# Designing a Minibinder Against a Bacterial PNPLA Domain

The target is a PNPLA domain-containing protein from Bacteria.

Target sequence: MDMTLRPPTVSLVLGSGGARGLAHIGVIRELQARGYDIRAISGSSMGAVVGGIHAASGLDAYEQWVTGLAQSDVFRLLDWTFSGGGLIRGSLLMSRLRDLVGDCDIEALPLPYTAVAVDIERGREVWFTDGPLFEAMRASMAVPSIFTPHPYRGRMLVDGGLLNPVPVAPTQRTLSDLTVVVDLNGEAADPPPLRKAAGDDAPGLLARLRGYLPGGSDDTQAAATRLAMSDVLMRSLETMQSAITRQHLATFWPDVVISVPKNACAFHEFHLAAPLIALGRTLAAEALDAFERGRARNGHTPLRTDRGQ

Starting binder sequence: DEKRARFFLYEFALLIHRFYDNPEIKVYRLPSEDDDETVFLVEVYDKDTGTLKGTFKVVYKDGELNAENLD

Folding the sequences together gives this model.
Amino acid sequence: MDMTLRPPTVSLVLGSGGARGLAHIGVIRELQARGYDIRAISGSSMGAVVGGIHAASGLDAYEQWVTGLAQSDVFRLLDWTFSGGGLIRGSLLMSRLRDLVGDCDIEALPLPYTAVAVDIERGREVWFTDGPLFEAMRASMAVPSIFTPHPYRGRMLVDGGLLNPVPVAPTQRTLSDLTVVVDLNGEAADPPPLRKAAGDDAPGLLARLRGYLPGGSDDTQAAATRLAMSDVLMRSLETMQSAITRQHLATFWPDVVISVPKNACAFHEFHLAAPLIALGRTLAAEALDAFERGRARNGHTPLRTDRGQ
Amino acid sequence: DEKRARFFLYEFALLIHRFYDNPEIKVYRLPSEDDDETVFLVEVYDKDTGTLKGTFKVVYKDGELNAENLD
Repeated sequence: MDMTLRPPTVSLVLGSGGARGLAHIGVIRELQARGYDIRAISGSSMGAVVGGIHAASGLDAYEQWVTGLAQSDVFRLLDWTFSGGGLIRGSLLMSRLRDLVGDCDIEALPLPYTAVAVDIERGREVWFTDGPLFEAMRASMAVPSIFTPHPYRGRMLVDGGLLNPVPVAPTQRTLSDLTVVVDLNGEAADPPPLRKAAGDDAPGLLARLRGYLPGGSDDTQAAATRLAMSDVLMRSLETMQSAITRQHLATFWPDVVISVPKNACAFHEFHLAAPLIALGRTLAAEALDAFERGRARNGHTPLRTDRGQ
Repeated sequence: DEKRARFFLYEFALLIHRFYDNPEIKVYRLPSEDDDETVFLVEVYDKDTGTLKGTFKVVYKDGELNAENLD
């Protein structure tokens, strides 16, 4: 049987990484443009969100919507709640996505989909392979200290990237020609792909904060210190995710790994959607070119591209 | 208490500086009909143009501060 006469099938693994996960859209677009048939998706965190939206046939609407967001629009989408931790409930965001894409159950999706979350009390992964799609997405993106933990069926769930930032294992239940992983915690690029050096004016910011409330306050420094500690915790989580990712890639040996530099953007910079999508497409093209050349040199039959069988 | 509300308002203002380009923030305490709550109006302006960019009702009650977008 000539393998070039059928489109290659792909199990797609979409990694965790906050706003860097907008690059997943570009990866999906490049795979489609090359005639790859995405047969199954698994994701953690933002990978679960983008993957779930694509599996629900909502990616076009989502891409159009997210590329129109300014920074202030992102801020307004978050239902801020402060109770000593500085948390976001996430209900407003999920409601907006549900309105855009339509509500559905995972088992009714046109392709197999798995979202990964973590039962923080038991210290174990939870794989959402059925049930309400937006429930699974909300659980998978419940980043500690950012979003509130998500109670579900007697479990307290947090972000899937805590234990499985590149969830390859769930895709092994689907027979595909290839496994493709998108890792959002790739080696930092020099220069950064999308960023200039940030301004260094922390004292100026604190001075402005003191002017916003009557009486000024020593509390501006305390508030700044607490958010800085949150930032350190997020970087610590990303560091651990990088180590877990290296272990999982060594264990599962995916056919293609598409790495997005960890310094492509900050966690919250969703307003960079258009350039992140473009970056994701470019990085996918580079990795797929290298993969396809490697198969040709090793005497393997070229990948099948005929969808008309 | 007032100290916790002020602390959370500073955290909210810091987050505004992360998401808005060059903001200027004005905070007004509003009257509240509920003795258990403290209500603020928070306005976000572009510092260079003076243009209003966002308006929030911020309510402190039961040790928790919640922000509602009014735009």

Every structure here is a computed model and every effect is a prediction scored at the binding interface; nothing was measured.

## I16→F + Y20→N + F56→S

Following I16→F + Y20→N + F56→S, the complex with the target is predicted to be much less stable. The starting design stays the current lead. In it, three binder residues meet at the target's F75: I16 on the first helix, Y20 in the loop after it (also touching the target's S72), and F56 on the third strand (also touching R76). The mutant is not placed with confidence, so its own contacts cannot be read. A likely reason is that asparagine and serine give up aromatic surface beside F75, though the three substitutions cannot be separated.

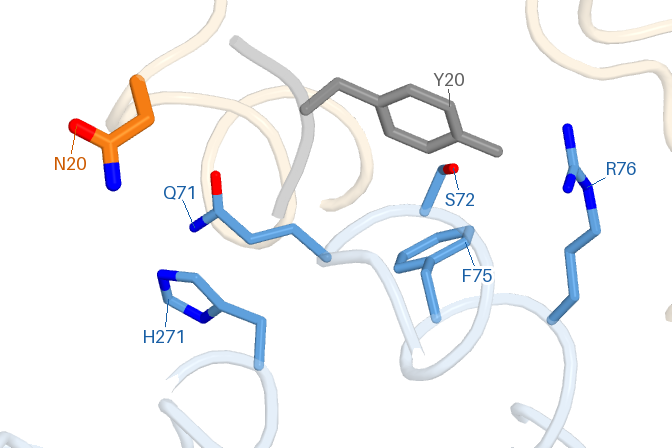
Close-up of Y20→N laid onto the earlier design's pose, with the old side chain gray, the new one orange and the target's residues, including S72 and F75, blue. Dashes in these pictures mark polar contacts in a single prediction; a bond that most other predictions lack is treated as absent in the text.

## F8→M + E11→K

What the F8→M + E11→K mutant is predicted to do to binding, relative to the current lead, is weaken it greatly. Both residues sit on the binder's first helix. F8 packs against the target's F82 and S83; M8 keeps only F82. E11 packs on the target's F82, A223 and R226 and forms a salt bridge with R226, whereas K11 keeps only the F82 contact. The probable problem is charge: lysine and R226 are both positive, so an attraction gives way to a repulsion. F8→M may contribute too. The lead is unchanged.

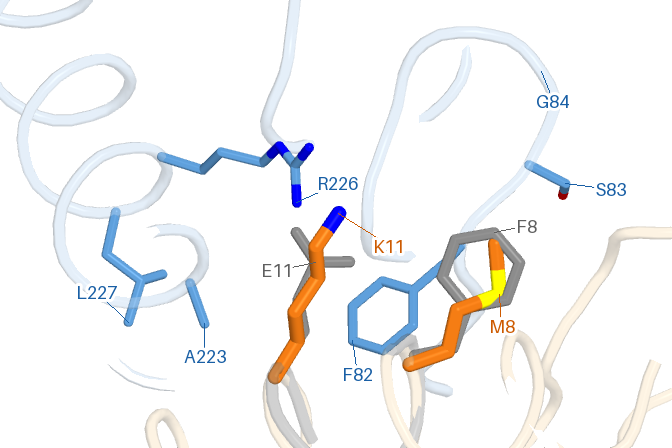
Close-up of F8→M and E11→K, with the target's F82, S83, A223 and R226 among the residues drawn.

## L15→R + L65→Q

According to the prediction, the L15→R + L65→Q mutant binds the target much worse than the current lead, which therefore stands. L15, on the binder's first helix, packs on the target's W80 and F82. R15 instead touches F75, W80 and L227, and its side chain hydrogen-bonds to the backbone of G85 and G86. On the fourth strand, Q65 keeps what L65 had: backbone pairing with the target's F82 and packing on it. The loss may come from placing a charged arginine among hydrophobic target residues, a cost the new hydrogen bonds do not seem to repay.

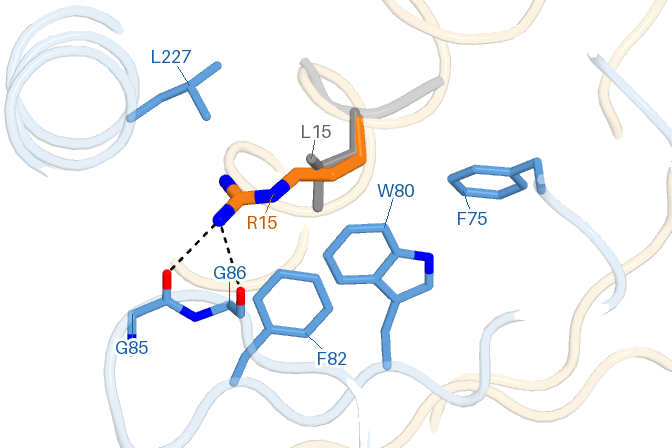
Close-up of L15→R, with the target's F75, W80, F82, G85, G86 and L227 drawn.

## L9→Y + F19→A + A67→L

Following L9→Y + F19→A + A67→L, the complex with the target is predicted to be much less stable, and the lead does not change. In that lead, the binder's L9 packs on the target's L213, and F19, near the end of the same helix, packs on Q71, V74, F75, W80 and H268. A67, on the fourth strand, pairs backbone to backbone with W80. The mutant has no reliable pose to compare. Alanine is probably too small to fill the space F19 occupies, but the other two substitutions may share the blame.

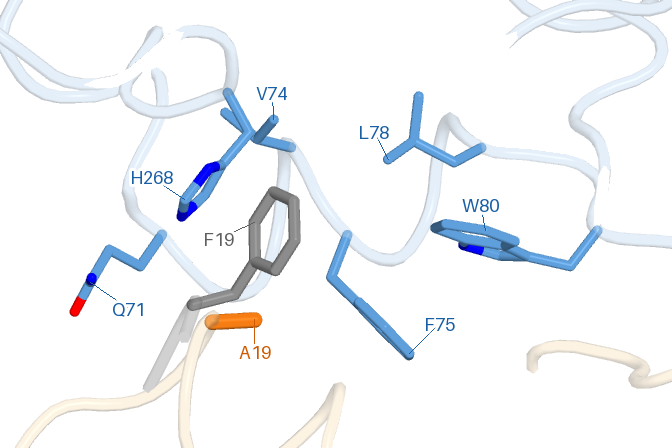
Close-up of F19→A, with the target's Q71, V74, F75, W80 and H268 among the residues drawn.

## E11→K + F19→I + N69→R

What the E11→K + F19→I + N69→R mutant is predicted to do to binding, relative to the current lead, is again weaken it greatly. The lead is kept. Its E11 has the salt bridge with the target's R226, its F19 has the broad packing around F75 and W80, and its N69, on the fourth strand, packs on the target's R76. The mutant's placement is too uncertain to show what replaces these contacts. Charge is a plausible cause, since K11 and R69 each bring a positive group toward a target arginine; the effect of F19→I cannot be isolated.

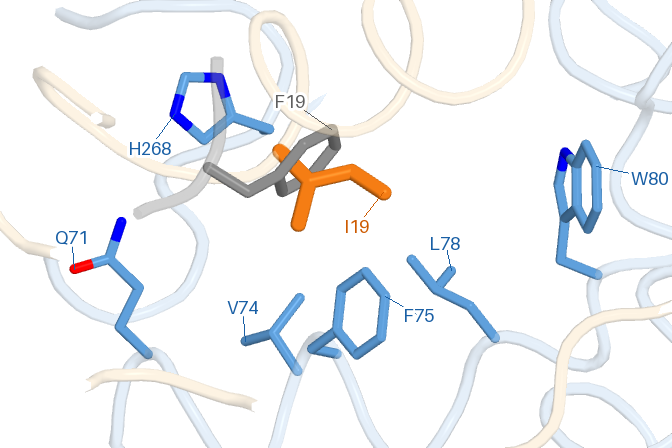
Close-up of F19→I, with the target's Q71, V74, F75, W80 and H268 among the residues drawn.

## F7→M + F8→Y + A13→L

According to the prediction, the F7→M + F8→Y + A13→L mutant binds the target better than the current lead, and it becomes the new lead. All three residues lie on the binder's first helix. M7 retains F7's packing on the target's A222, A223 and R226. Y8 still packs on F82, trading contact with S83 for contact with R226. A13 scarcely reaches the target, while L13 packs on L209 and Y212. That added hydrophobic surface may well help, although the three substitutions arrive together and share the credit.

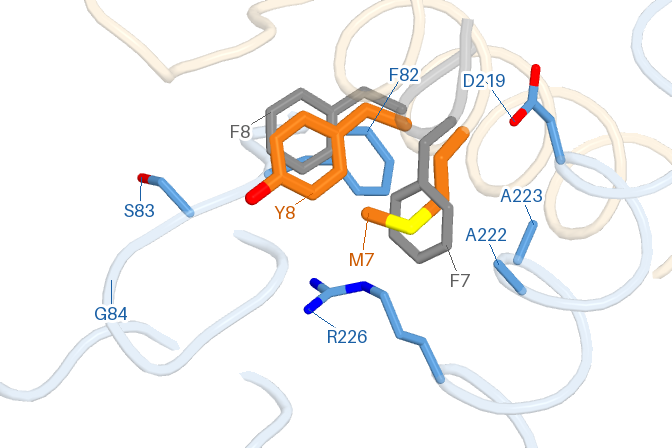
Close-up of F7→M and F8→Y, with the target's F82, S83, A222, A223 and R226 among the residues drawn.

## R6→K + L13→A + L15→A

Following R6→K + L13→A + L15→A, the complex with the target is predicted to be less stable, so the lead remains. Its R6 forms a salt bridge with the target's D219 and a hydrogen bond to the backbone of P214; K6 only packs on D219. A13 makes slight contact with L209 and loses Y212. A15 keeps W80 but loses F82 and L227. The two alanines probably cost the helix hydrophobic contact, with the weaker role of K6 a possible addition.

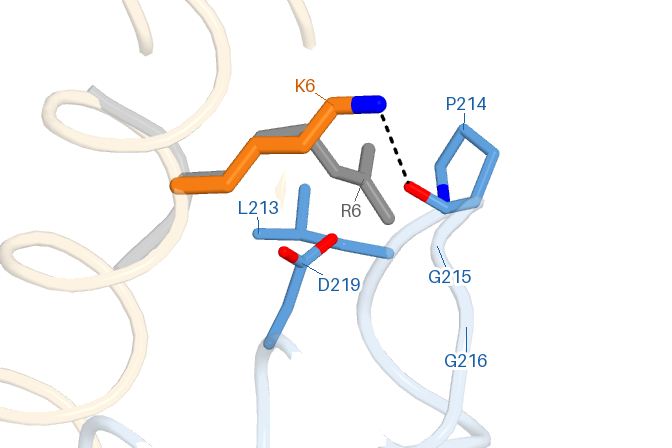
Close-up of R6→K, with the target's L213, P214 and D219 among the residues drawn.

## E11→D + K53→L + L65→V

What the E11→D + K53→L + L65→V mutant is predicted to do to binding, relative to the current lead, is weaken it greatly. The lead is retained. D11 keeps the salt bridge with the target's R226 and the packing on F82, but no longer packs on A223, R226 or L227. L53 keeps the backbone hydrogen bond to R76, and V65 keeps both its pairing with F82 and its packing there. Nearby, the binder's M7 stops packing on A222 and A223. Aspartate's shorter side chain may explain part of the loss; the contacts do not fully account for its size.

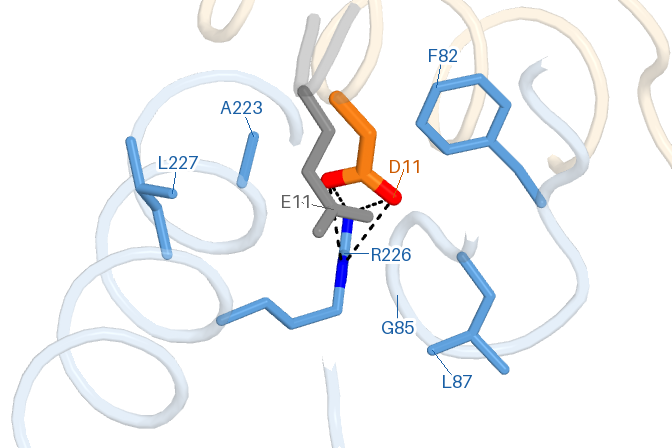
Close-up of E11→D, with the target's F82, A223, R226 and L227 among the residues drawn.

## I16→D + F56→W + N66→P

According to the prediction, the I16→D + F56→W + N66→P mutant binds the target much worse than the current lead, which is carried forward unchanged. There, the binder's I16 and F56 both pack on the target's F75, and N66, on the fourth strand, hydrogen-bonds to T81 and R89. The mutant gives no trustworthy pose. One likely factor is that proline's side chain cannot make the hydrogen bonds of N66, but either of the other substitutions could matter as much.

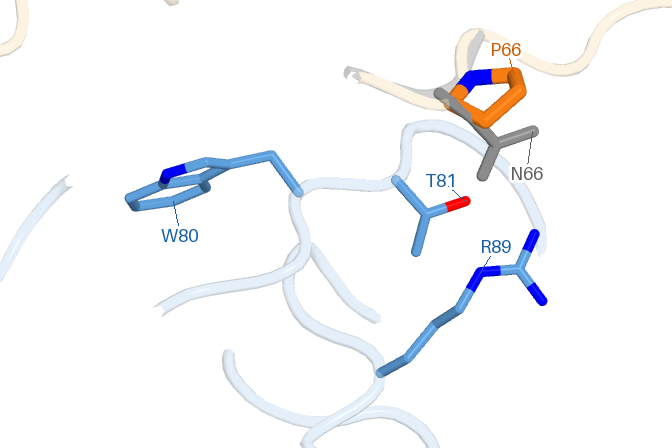
Close-up of N66→P laid onto the earlier design's pose, with the target's W80, T81 and R89 drawn.

## I16→T + L65→M

Following I16→T + L65→M, the complex with the target is predicted to be less stable, and the lead holds. T16 still packs on the target's F75, and M65 still pairs with F82 and packs on it. Elsewhere, the binder's H17 loses its hydrogen bond to Y212, and the backbone of F19 loses one to Q71. Threonine is smaller and more polar than isoleucine, which may suit F75 less well, but the contribution of L65→M is unresolved.

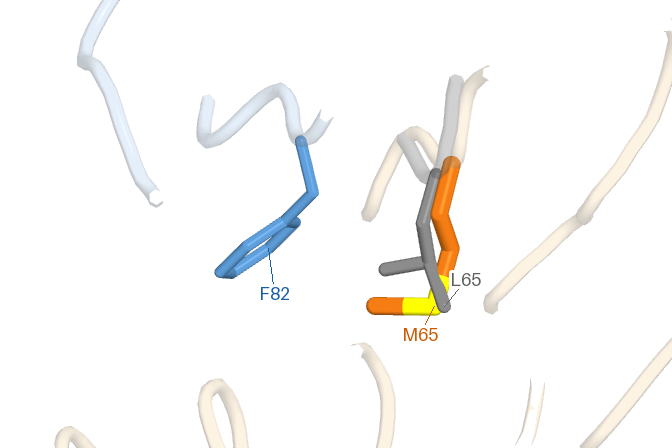
Close-up of L65→M, with the target's F82 drawn.

## E11→M + E64→V

What the E11→M + E64→V mutant is predicted to do to binding, relative to the current lead, is improve it. It becomes the new lead. M11 gives up the salt bridge with the target's R226 yet keeps all the packing on F82, A223, R226 and L227. V64, on the fourth strand, gives up a salt bridge with R89 and keeps its contact with S83. Perhaps uncharged side chains suit these contacts better than charged ones that must shed water to bind. Which substitution matters more is unknown.

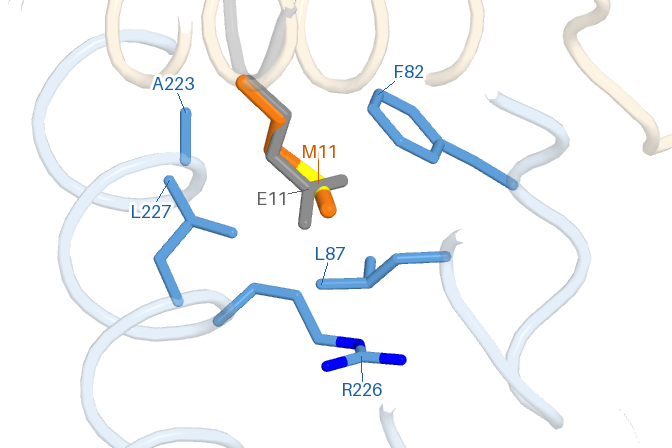
Close-up of E11→M, with the target's F82, A223, R226 and L227 among the residues drawn.

## L15→I + L65→H

According to the prediction, the L15→I + L65→H mutant binds the target worse than the current lead, so the lead stays. The contacts do not explain this. I15 keeps L15's packing on the target's W80, F82 and L227 and adds F75, while H65 keeps its backbone pairing with F82 and its packing there. The binder's Y10 even gains hydrogen bonds to the backbone of L209 and L213. Histidine's greater polarity beside F82 is one possible cause.

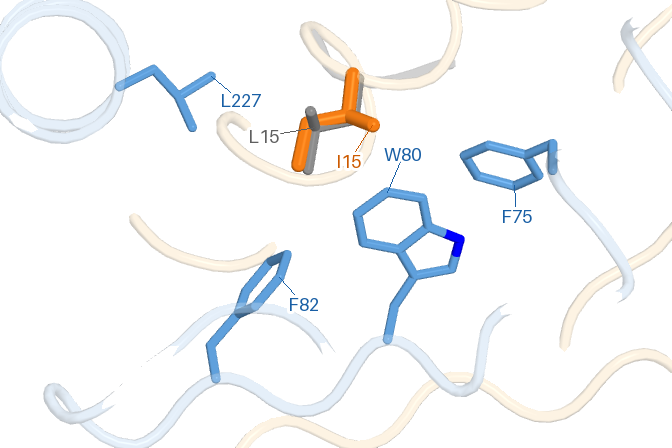
Close-up of L15→I, with the target's F75, W80, F82 and L227 drawn.

## L14→A + N66→D

Following L14→A + N66→D, the complex with the target is predicted to be about equally stable, and the lead is not replaced. L14 packs on the target's L205, L209, A223, A224 and L227; A14 keeps only L209. D66 holds its hydrogen bond to T81 and exchanges the one to R89 for a salt bridge. Why so much lost packing costs so little is not clear from the contacts.

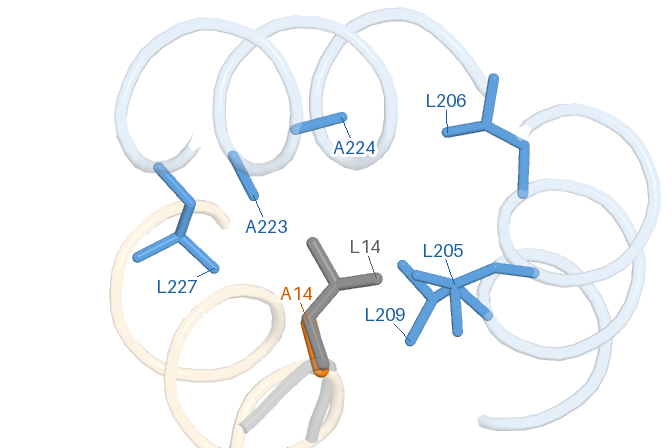
Close-up of L14→A, with the target's L205, L209, A223, A224 and L227 among the residues drawn.

## K3→H + N66→D

What the K3→H + N66→D mutant is predicted to do to binding, relative to the current lead, is essentially nothing. The lead stands. H3, near the start of the binder, hydrogen-bonds to the target's D219, which K3 scarcely reaches. D66 again pairs with T81 and R89. An acidic side chain suits the positive R89, but it replaces a polar contact that already existed, which may be why little changes.

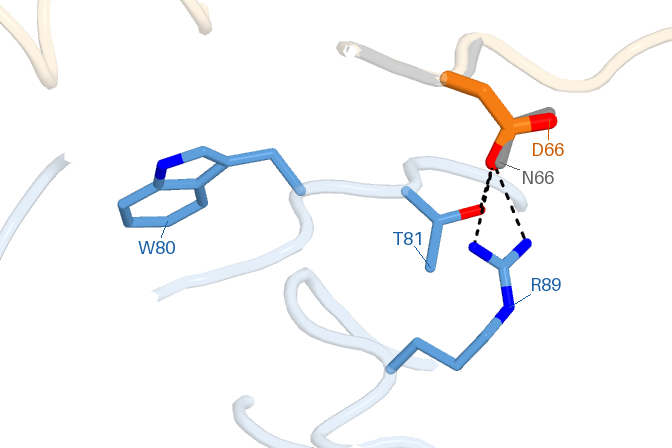
Close-up of N66→D, with the target's W80, T81 and R89 drawn.

## K3→R + Y8→T + V27→S

According to the prediction, the K3→R + Y8→T + V27→S mutant binds the target worse than the current lead, which is kept. R3 hardly touches D219, much like K3. T8 still packs on the target's F82. V27, on the first strand, packs on L213, whereas S27 hydrogen-bonds to the backbone of Y212 instead. Losing a hydrophobic contact at L213 may hurt, though Y8→T could be equally responsible.

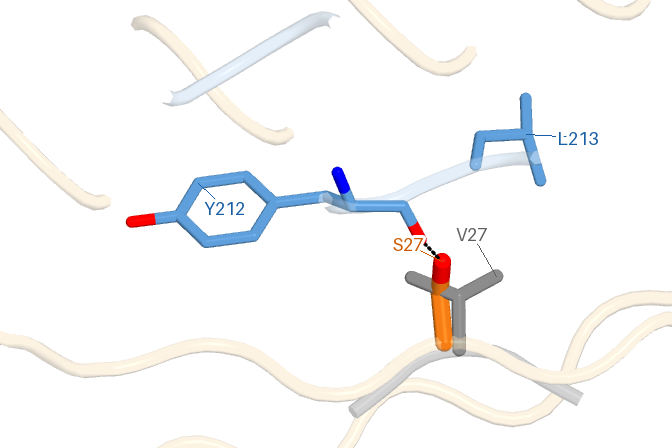
Close-up of V27→S, with the target's Y212 and L213 drawn.

## The Best Design

The overall best is the lead carrying F7→M + F8→Y + A13→L + E11→M + E64→V, predicted to bind far better than the starting design.

Final binder sequence: DEKRARMYLYMFLLLIHRFYDNPEIKVYRLPSEDDDETVFLVEVYDKDTGTLKGTFKVVYKDGVLNAENLD

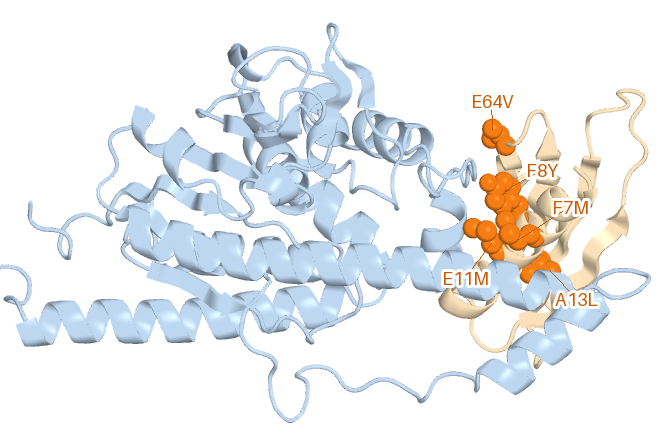
The whole final complex, with the target pale blue, the binder pale orange and the side chains that differ from the start shown as orange spheres.

## What This Target Wants From a Binder

The predictions favor a mostly hydrophobic first helix. Around the target's F75, W80 and F82, they favor keeping leucine at 15, isoleucine at 16 and phenylalanine at 19; every mutant altering one of these is predicted to be worse, though always with other substitutions present. Tyrosine at 8 and leucine at 13 belong to an improved design, and the mutants that remove them fare worse, again in company.

At position 11, methionine appears in the best design, while both lysine mutants are predicted to be much worse, so a positive charge facing the target's R226 is best avoided. Position 14 looks more forgiving than its many contacts suggest.

On the strands, leucine at 65 is the safest choice seen, and position 66 accepts asparagine or aspartate facing T81 and R89, while proline appears only in a much weaker mutant. F56 is worth keeping beside F75 and R76. Since most substitutions were tested together, these are preferences to check one at a time, not rules.